# Substitutions in a nanobody against an Enterobacteriaceae cytoplasmic protein

Target, a cytoplasmic protein from Enterobacteriaceae: MIMNFLKAYNDFKESLNGTDSYVVLERNMTLLINEDQRNAAIYFTIRRFAHTYVLLYADQAVTTEFADDVKYEMQQYLNITLQVVNNEYSPERSWVALNKIIIDYEHSKKIF

Starting nanobody, numbered sequentially along the chain: QLQLVESGGGLVQAGGSMRLSCAASGTIFAGAMGWHRQAPGKQRELVARIFEELWAYDDSVKGRFTISRDNTKNTVYLQMNSLKVEDTAVYYCAAIVYSPGEFSKYKTYWGQGTQVTVSS

Folding the sequences together gives this model.
């Protein structure tokens, strides 16, 4: 099976806001860690965030507003990652992009 | 197979406090643990869940209930303060086991429940 980041990006963007979308995202990030190893750190980080959301909120109702806010934040991390992948960032630029994703997540942890 | 053993329920006056404990035993570790409750005539609802340093609470218990976990014992605690009659319910411990991979699965294990009764 072949997975590239653009497919994973579009699958999540077009998905519903429930926890199943994050389970799929985790699966796709796991495949990408092995199939695009130069970007493995970013994929591992995104997988970790998706994993956390599923574990905290699986099998419970959340408001539509909350679910939309979480998806918006994850979409921003995926937008940054799309730039890294599409423009084939140097290791230095990838490091900066990864740090921004992590810092943004830390500042928003009350949403996750 | 994971088994959950709850303790700490009982009768308490409104405004009082109570602490619930739940120990998970078995051959697998839970990724997350938490508490749900079921009041008479209602569906089982989330009270609190914890994963590592992160937690989620139902709005009705924020500021009154505190969830904590001892990962070395795979045990979760629920400190319930300022209890109200509306908190009366059977409280169920839950453990969520996550198996990442191509066919990711989550499975929730449930305890038998412990009654919490808050009298006016």
């Amino acid at each position: 099976m072949i997975m590239n980041f653009l497919k994973a990006y579009n699958d999540f963007k077009e998905s519903l806001n429930g926890t199943d979308s994050y389970v799929v995202l985790e699966r796709n990030m796991t495949l990408l860690i092995n199939e695009d190893q130069r970007n493995a750190a970013i994929y591992f980080t995104i997988r970790r965030f998706a994993h956390t959301y599923v574990l905290l909120y699986a099998d419970q109702a959340v408001t539509t507003e909350f679910a939309d806010d979480v998806k918006y934040e994850m979409q921003q991390y995926l937008n940054i990652t799309l730039q890294v992948v599409n423009n084939e960032y140097s290791p230095e630029r990838s490091w900066v992009a990864l740090n921004k994703i992590i810092i943004d997540y830390e500042h928003s942890k009350k949403i996750f | 197979q994971l088994q959950l053993v709850e303790s700490g329920g009982g009768l308490v006056q409104a405004g009082g406090s109570m602490r619930l404990s739940c120990a998970a035993s078995g051959t697998i570790f839970a990724g997350a643990m938490g508490w749900h409750r079921q009041a008479p005539g209602k569906q089982r609802e989330l009270v609190a869940r914890i994963f590592e340093e992160l937690w989620a609470y139902d709005d009705s218990v924020k500021g009154r209930f505190t969830i904590s976990r001892d990962n070395t014992k795979n045990t979760v605690y629920l400190q319930m303060n300022s209890l109200k009659v509306e908190d009366t319910a059977v409280y169920y411990c839950a453990a969520i086991v996550y198996s990442p991979g191509e066919f990711s699965k989550y499975k929730t294990y449930w305890g038998q429940g412990t009654q919490v009764t808050v009298s006016s």

All structures and changes in binding were predicted computationally, and none was measured.

1. Y98F, in CDR3, came out behind the starting design, the initial reference, in the prediction. Tyr98 had hydrogen-bonded to target Glu26 and rested against both Glu26 and His51. Phenylalanine lacks the hydroxyl, but the variant could not be placed reliably, so the cause remained uncertain.

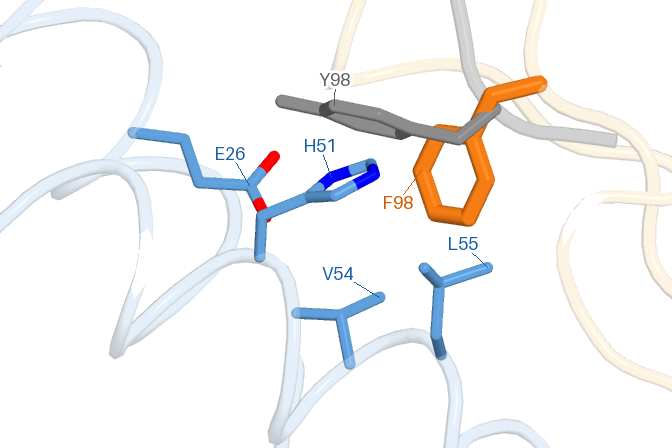
Y98F beside target Glu26 and His51, with the old side chain gray, the new one orange and target residues blue. Dashes in these pictures mark polar contacts in a single prediction; some don't hold up in repeat predictions, and the text doesn't count them.

2. R49G, in CDR2, fell behind the reference. Arg49 had hydrogen-bonded to the target backbone at Leu55 and Ala58 and lain against Leu56. No dependable pose emerged, plausibly because glycine has no side chain to make those bonds.

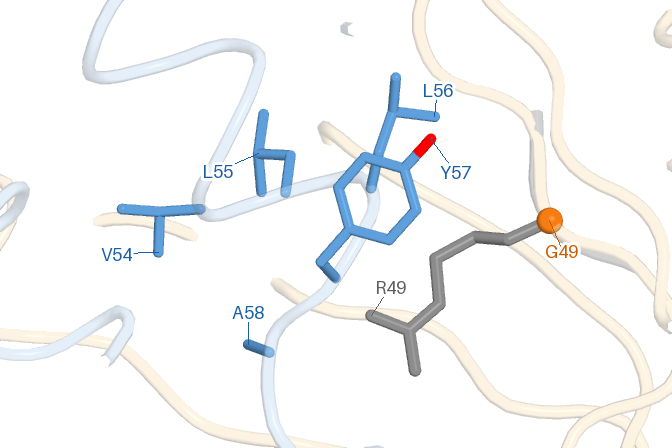
R49G laid onto the reference pose, with target Leu55, Leu56 and Ala58.

3. S104Y, in CDR3, came out about level. Ser104 had only grazed target Val23 and Arg27, whereas tyrosine lay against Arg27 and Thr30 and hydrogen-bonded to the latter. The added contact brought no predicted benefit, and serine stayed.

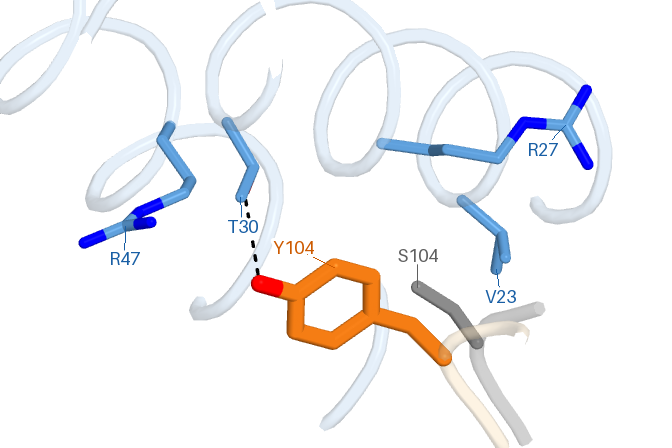
S104Y with target Val23, Arg27 and Thr30.

4. With R49F, the nanobody came out behind in the prediction. Its placement on the target was uncertain. The ring offers bulk but cannot reproduce arginine's hydrogen bonds to the target backbone, suggesting that size alone was insufficient here.

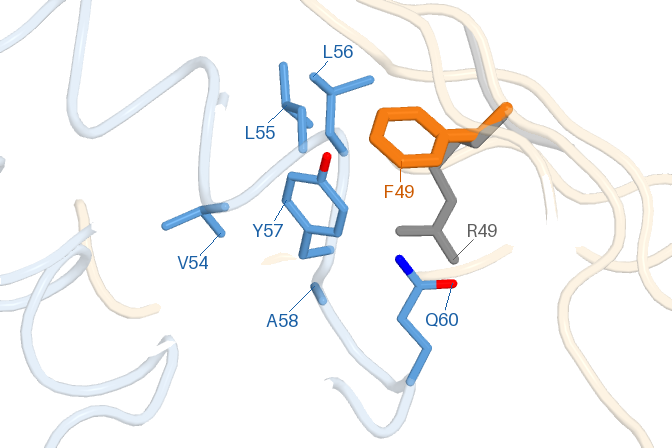
R49F laid onto the reference pose, with target Leu55, Ala58 and Gln60.

5. R49E finished behind the reference. It too gave no reliable pose. Arginine donates hydrogen bonds, which suits backbone carbonyls at the end of a helix, as around target Leu55 and Ala58, while glutamate would probably be repelled by them.

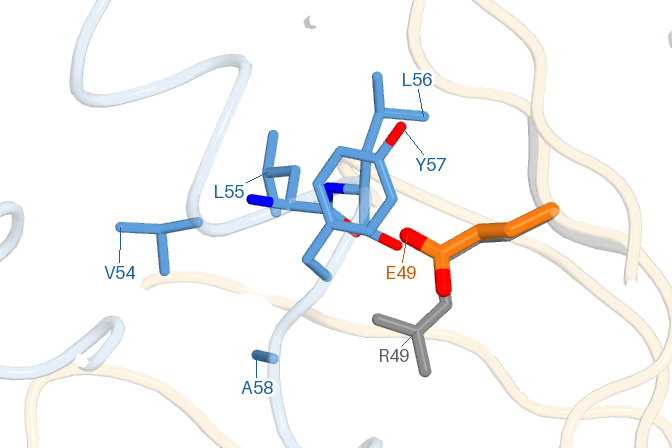
R49E laid onto the reference pose, with target Val54 through Ala58.

6. A32V, in CDR1, came out behind. Ala32 had sat against target Leu55, and the variant had no trustworthy pose. There may have been room for a methyl group but not for a branched side chain.

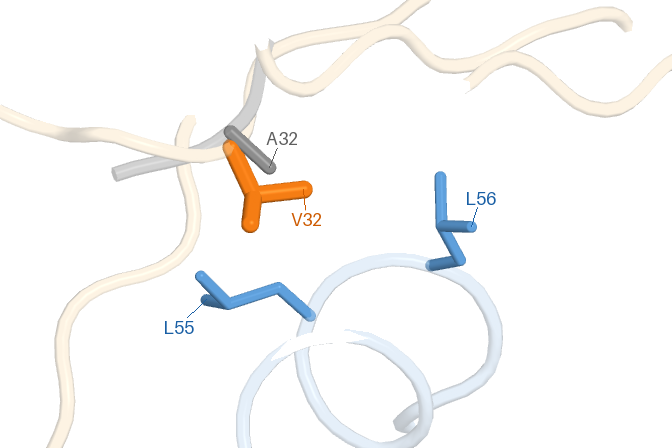
A32V laid onto the reference pose, with target Leu55 and Leu56.

7. The prediction put E102F, in CDR3, roughly even with the reference. Glu102 had only brushed target Arg27, and phenylalanine found no consistent partner. Little was lost or gained, and the substitution was not kept.

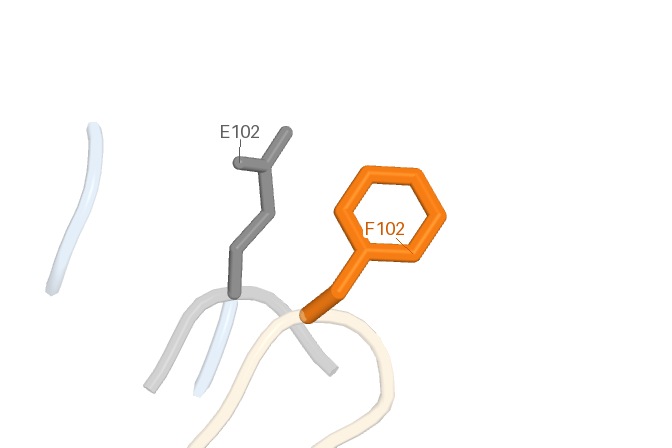
E102F with the earlier binder laid onto the new pose and no target residue near enough to draw.

8. Y98N came out about level and was not retained. Asparagine gave up the contacts with target Glu26 and scarcely reached His51, and binder Thr108 lost its hydrogen bond to target Asp59. Meanwhile, binder Phe103 settled against target Glu26, Arg47 and His51, which may have compensated. The tyrosine hydroxyl was thus not indispensable, despite the Y98F result.

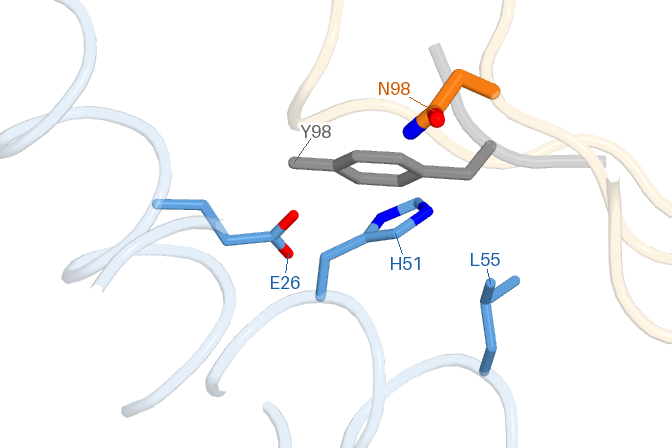
Y98N with target Glu26, His51 and Leu55.

9. A56V, in CDR2, came out far ahead in the prediction and became the reference. Alanine had touched only target Tyr57, while valine lay against both Leu56 and Tyr57. Its extra methyl groups probably covered this hydrophobic stretch of helix more fully.

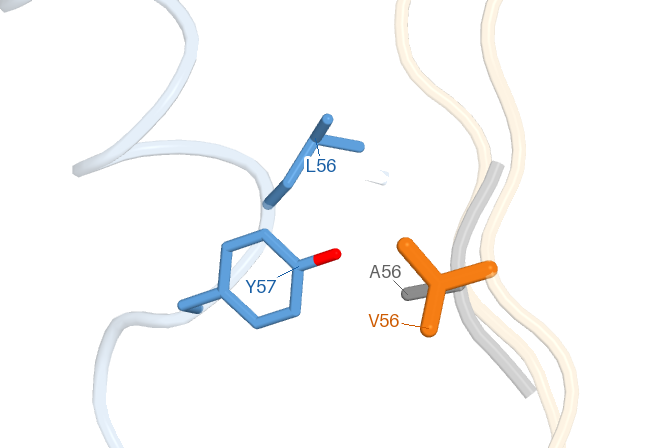
A56V with target Leu56 and Tyr57.

10. I96L, in CDR3, landed behind the new reference. Both isomers rested on target Leu55, so the contacts did not explain the difference. Isoleucine's branching may simply have fitted better.

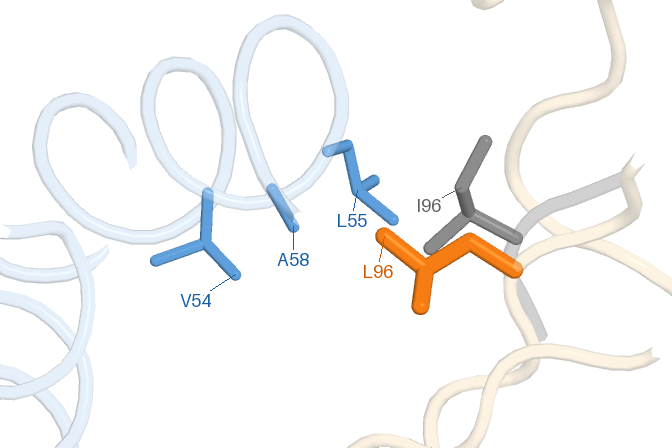
I96L with target Val54, Leu55 and Ala58.

11. L54P, in CDR2, fell far behind. Binder Leu54 had nestled against target Leu56 and Phe112, and the proline variant could not be positioned with confidence. Proline probably sacrificed that hydrophobic contact and may also have distorted the loop.

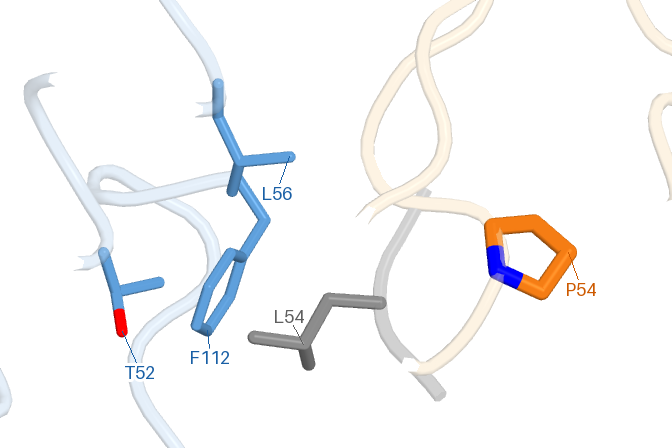
L54P laid onto the reference pose, with target Thr52, Leu56 and Phe112.

12. E102P came out ahead and was carried forward with A56V. Glu102 had no consistent contact in the reference, and proline only skimmed target Arg27, Thr30 and Leu31. Since phenylalanine had made no difference earlier, stiffening of CDR3 seemed a likelier cause than removal of the charge.

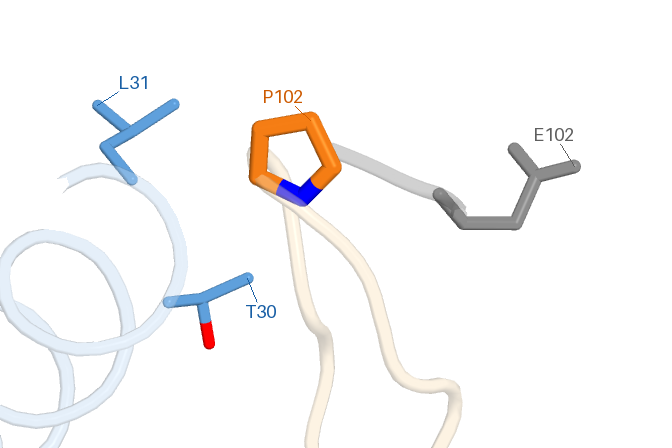
E102P with target Thr30 and Leu31, the earlier binder laid onto the new pose.

13. I96G left the nanobody far behind in the prediction. It removed the side chain that had met target Leu55, and no reliable pose remained. Together with I96L, this suggested that the position needed hydrophobic bulk first and a particular shape second.

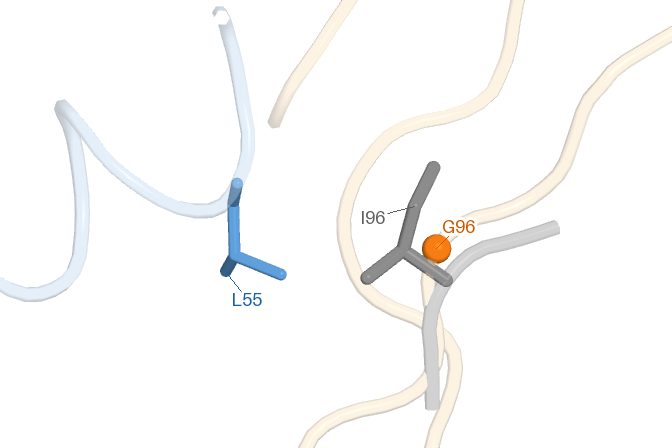
I96G with target Leu55.

14. V56N came out behind. Asparagine kept the contact with target Tyr57 and hydrogen-bonded to Gln60 and the backbone of Leu56, but lost valine's packing against that leucine. The polar bonds apparently did not repay the lost hydrophobic contact.

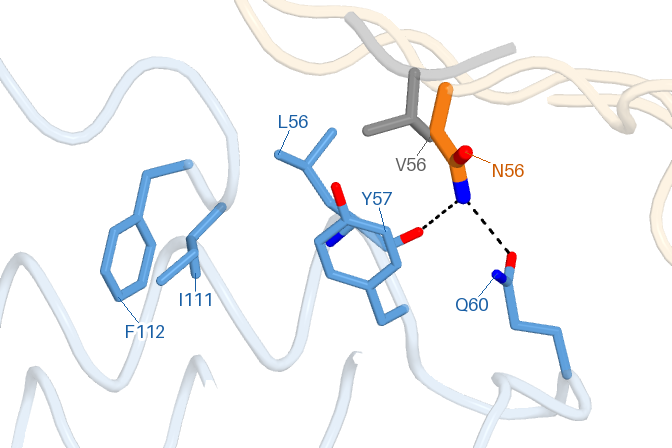
V56N with target Leu56, Tyr57 and Gln60.

15. S104A finished about even, leaving the reference unchanged. By now Ser104 hydrogen-bonded to target Glu26 and, through its backbone, to Arg27. Alanine kept only the backbone bond, implying that the hydroxyl contributed little.

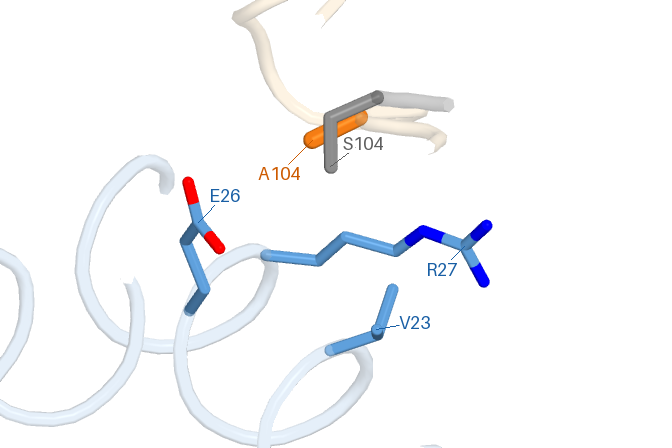
S104A with target Val23, Glu26 and Arg27.

16. W55T, in CDR2, moved ahead in the prediction and joined the reference. Neither tryptophan nor threonine touched the target consistently, so the contacts offered no explanation. An indirect effect on the binder's neighbouring Leu54 and Val56 was possible.

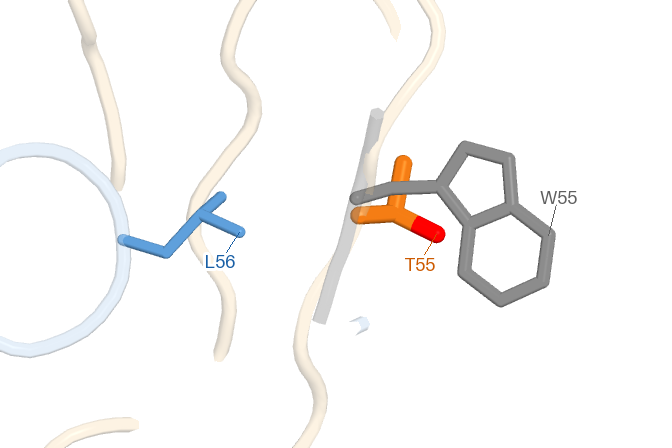
W55T with target Leu56.

17. S104W came out behind. Tryptophan lay across target Glu26, Arg27 and Thr30 but made neither of serine's hydrogen bonds. Binder Phe51 gained contact with target Leu56, while binder His36 lost its bond to the backbone of target Asp59 and binder Pro102 left target Leu31. As tyrosine had been tolerated in the starting design, the larger indole may have shifted the interface.

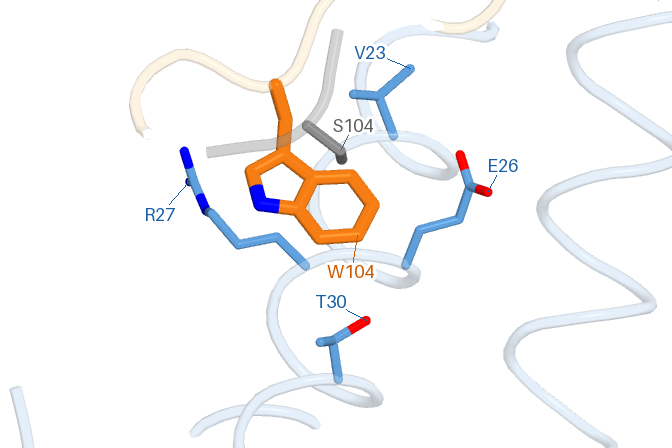
S104W with target Glu26, Arg27 and Thr30.

18. G31E, in CDR1, came out ahead and was kept. Glycine had hardly reached target Leu55, whereas glutamate rested against it, presumably through its methylene groups. Binder Thr108 and Trp110 also closed onto target Asp59, although binder Arg49 lost a hydrogen bond to the backbone of target Leu56. No new salt bridge appeared, so packing seemed a likelier cause than charge.

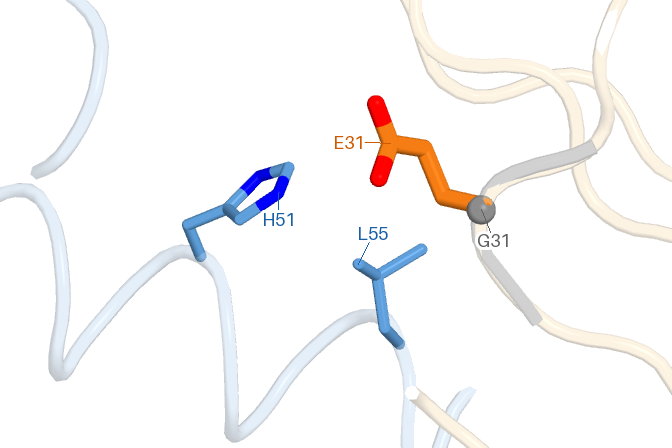
G31E with target His51 and Leu55.

19. The prediction placed Y98K behind the reference. Lysine still lay against target Glu26 and His51 and formed a salt bridge with Glu26. Binder Glu31, Arg49 and Tyr106 gained hydrogen bonds to target His51, the Leu56 backbone and Glu26, respectively. However, binder Ser104 lost its bond to target Glu26, and binder Pro102 and Trp110 parted from target Leu31 and Asp59. These losses, or the cost of partly burying a charge, may have outweighed the gains.

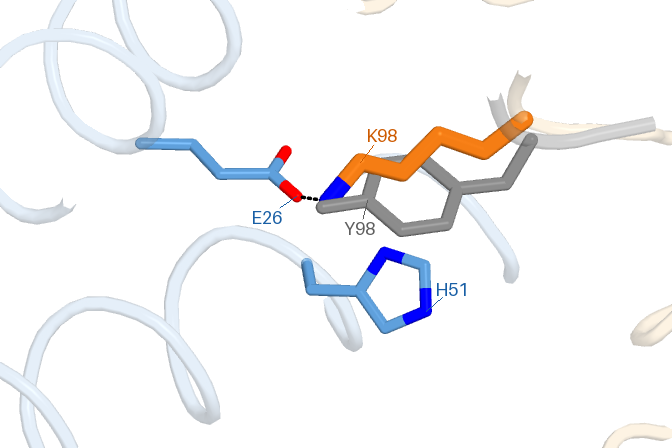
Y98K with target Glu26 and His51.

The best design overall, G31E/W55T/A56V/E102P, came out far ahead of the start in the prediction and had a confidently modelled interface: QLQLVESGGGLVQAGGSMRLSCAASGTIFAEAMGWHRQAPGKQRELVARIFEELTVYDDSVKGRFTISRDNTKNTVYLQMNSLKVEDTAVYYCAAIVYSPGPFSKYKTYWGQGTQVTVSS

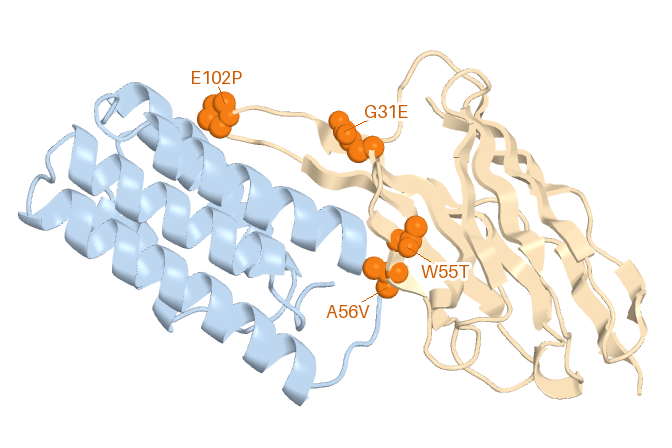
The final complex, with the target pale blue, the binder pale orange and the side chains changed from the start as orange spheres.

The predictions favored a binder that covered the target's helical Leu55, Leu56 and Tyr57 with closely fitted nonpolar groups. On the binder, that meant a small Ala32, a branched Ile96 and probably the aliphatic part of Glu31 around target Leu55, with Leu54 and Val56 covering the adjoining surface. Binder Arg49, bonded to the target backbone nearby, was preferred to every replacement tried. Binder Phe51 and Tyr106 also lined this patch, and Glu52 formed a salt bridge with target Arg48, though none of these was varied.

Opposite target Glu26 and His51, the predictions favored tyrosine at binder position 98, with asparagine about equal in the starting design. They preferred proline at 102 and threonine at 55, and accepted serine, alanine or tyrosine at 104. They argued against proline at binder position 54, glycine or leucine at 96, valine at 32, asparagine at 56, phenylalanine or lysine at 98, and tryptophan at 104. Extra hydrogen bonds or a new salt bridge did not in themselves improve predicted binding, and the largest gain came with a small increase in hydrophobic contact.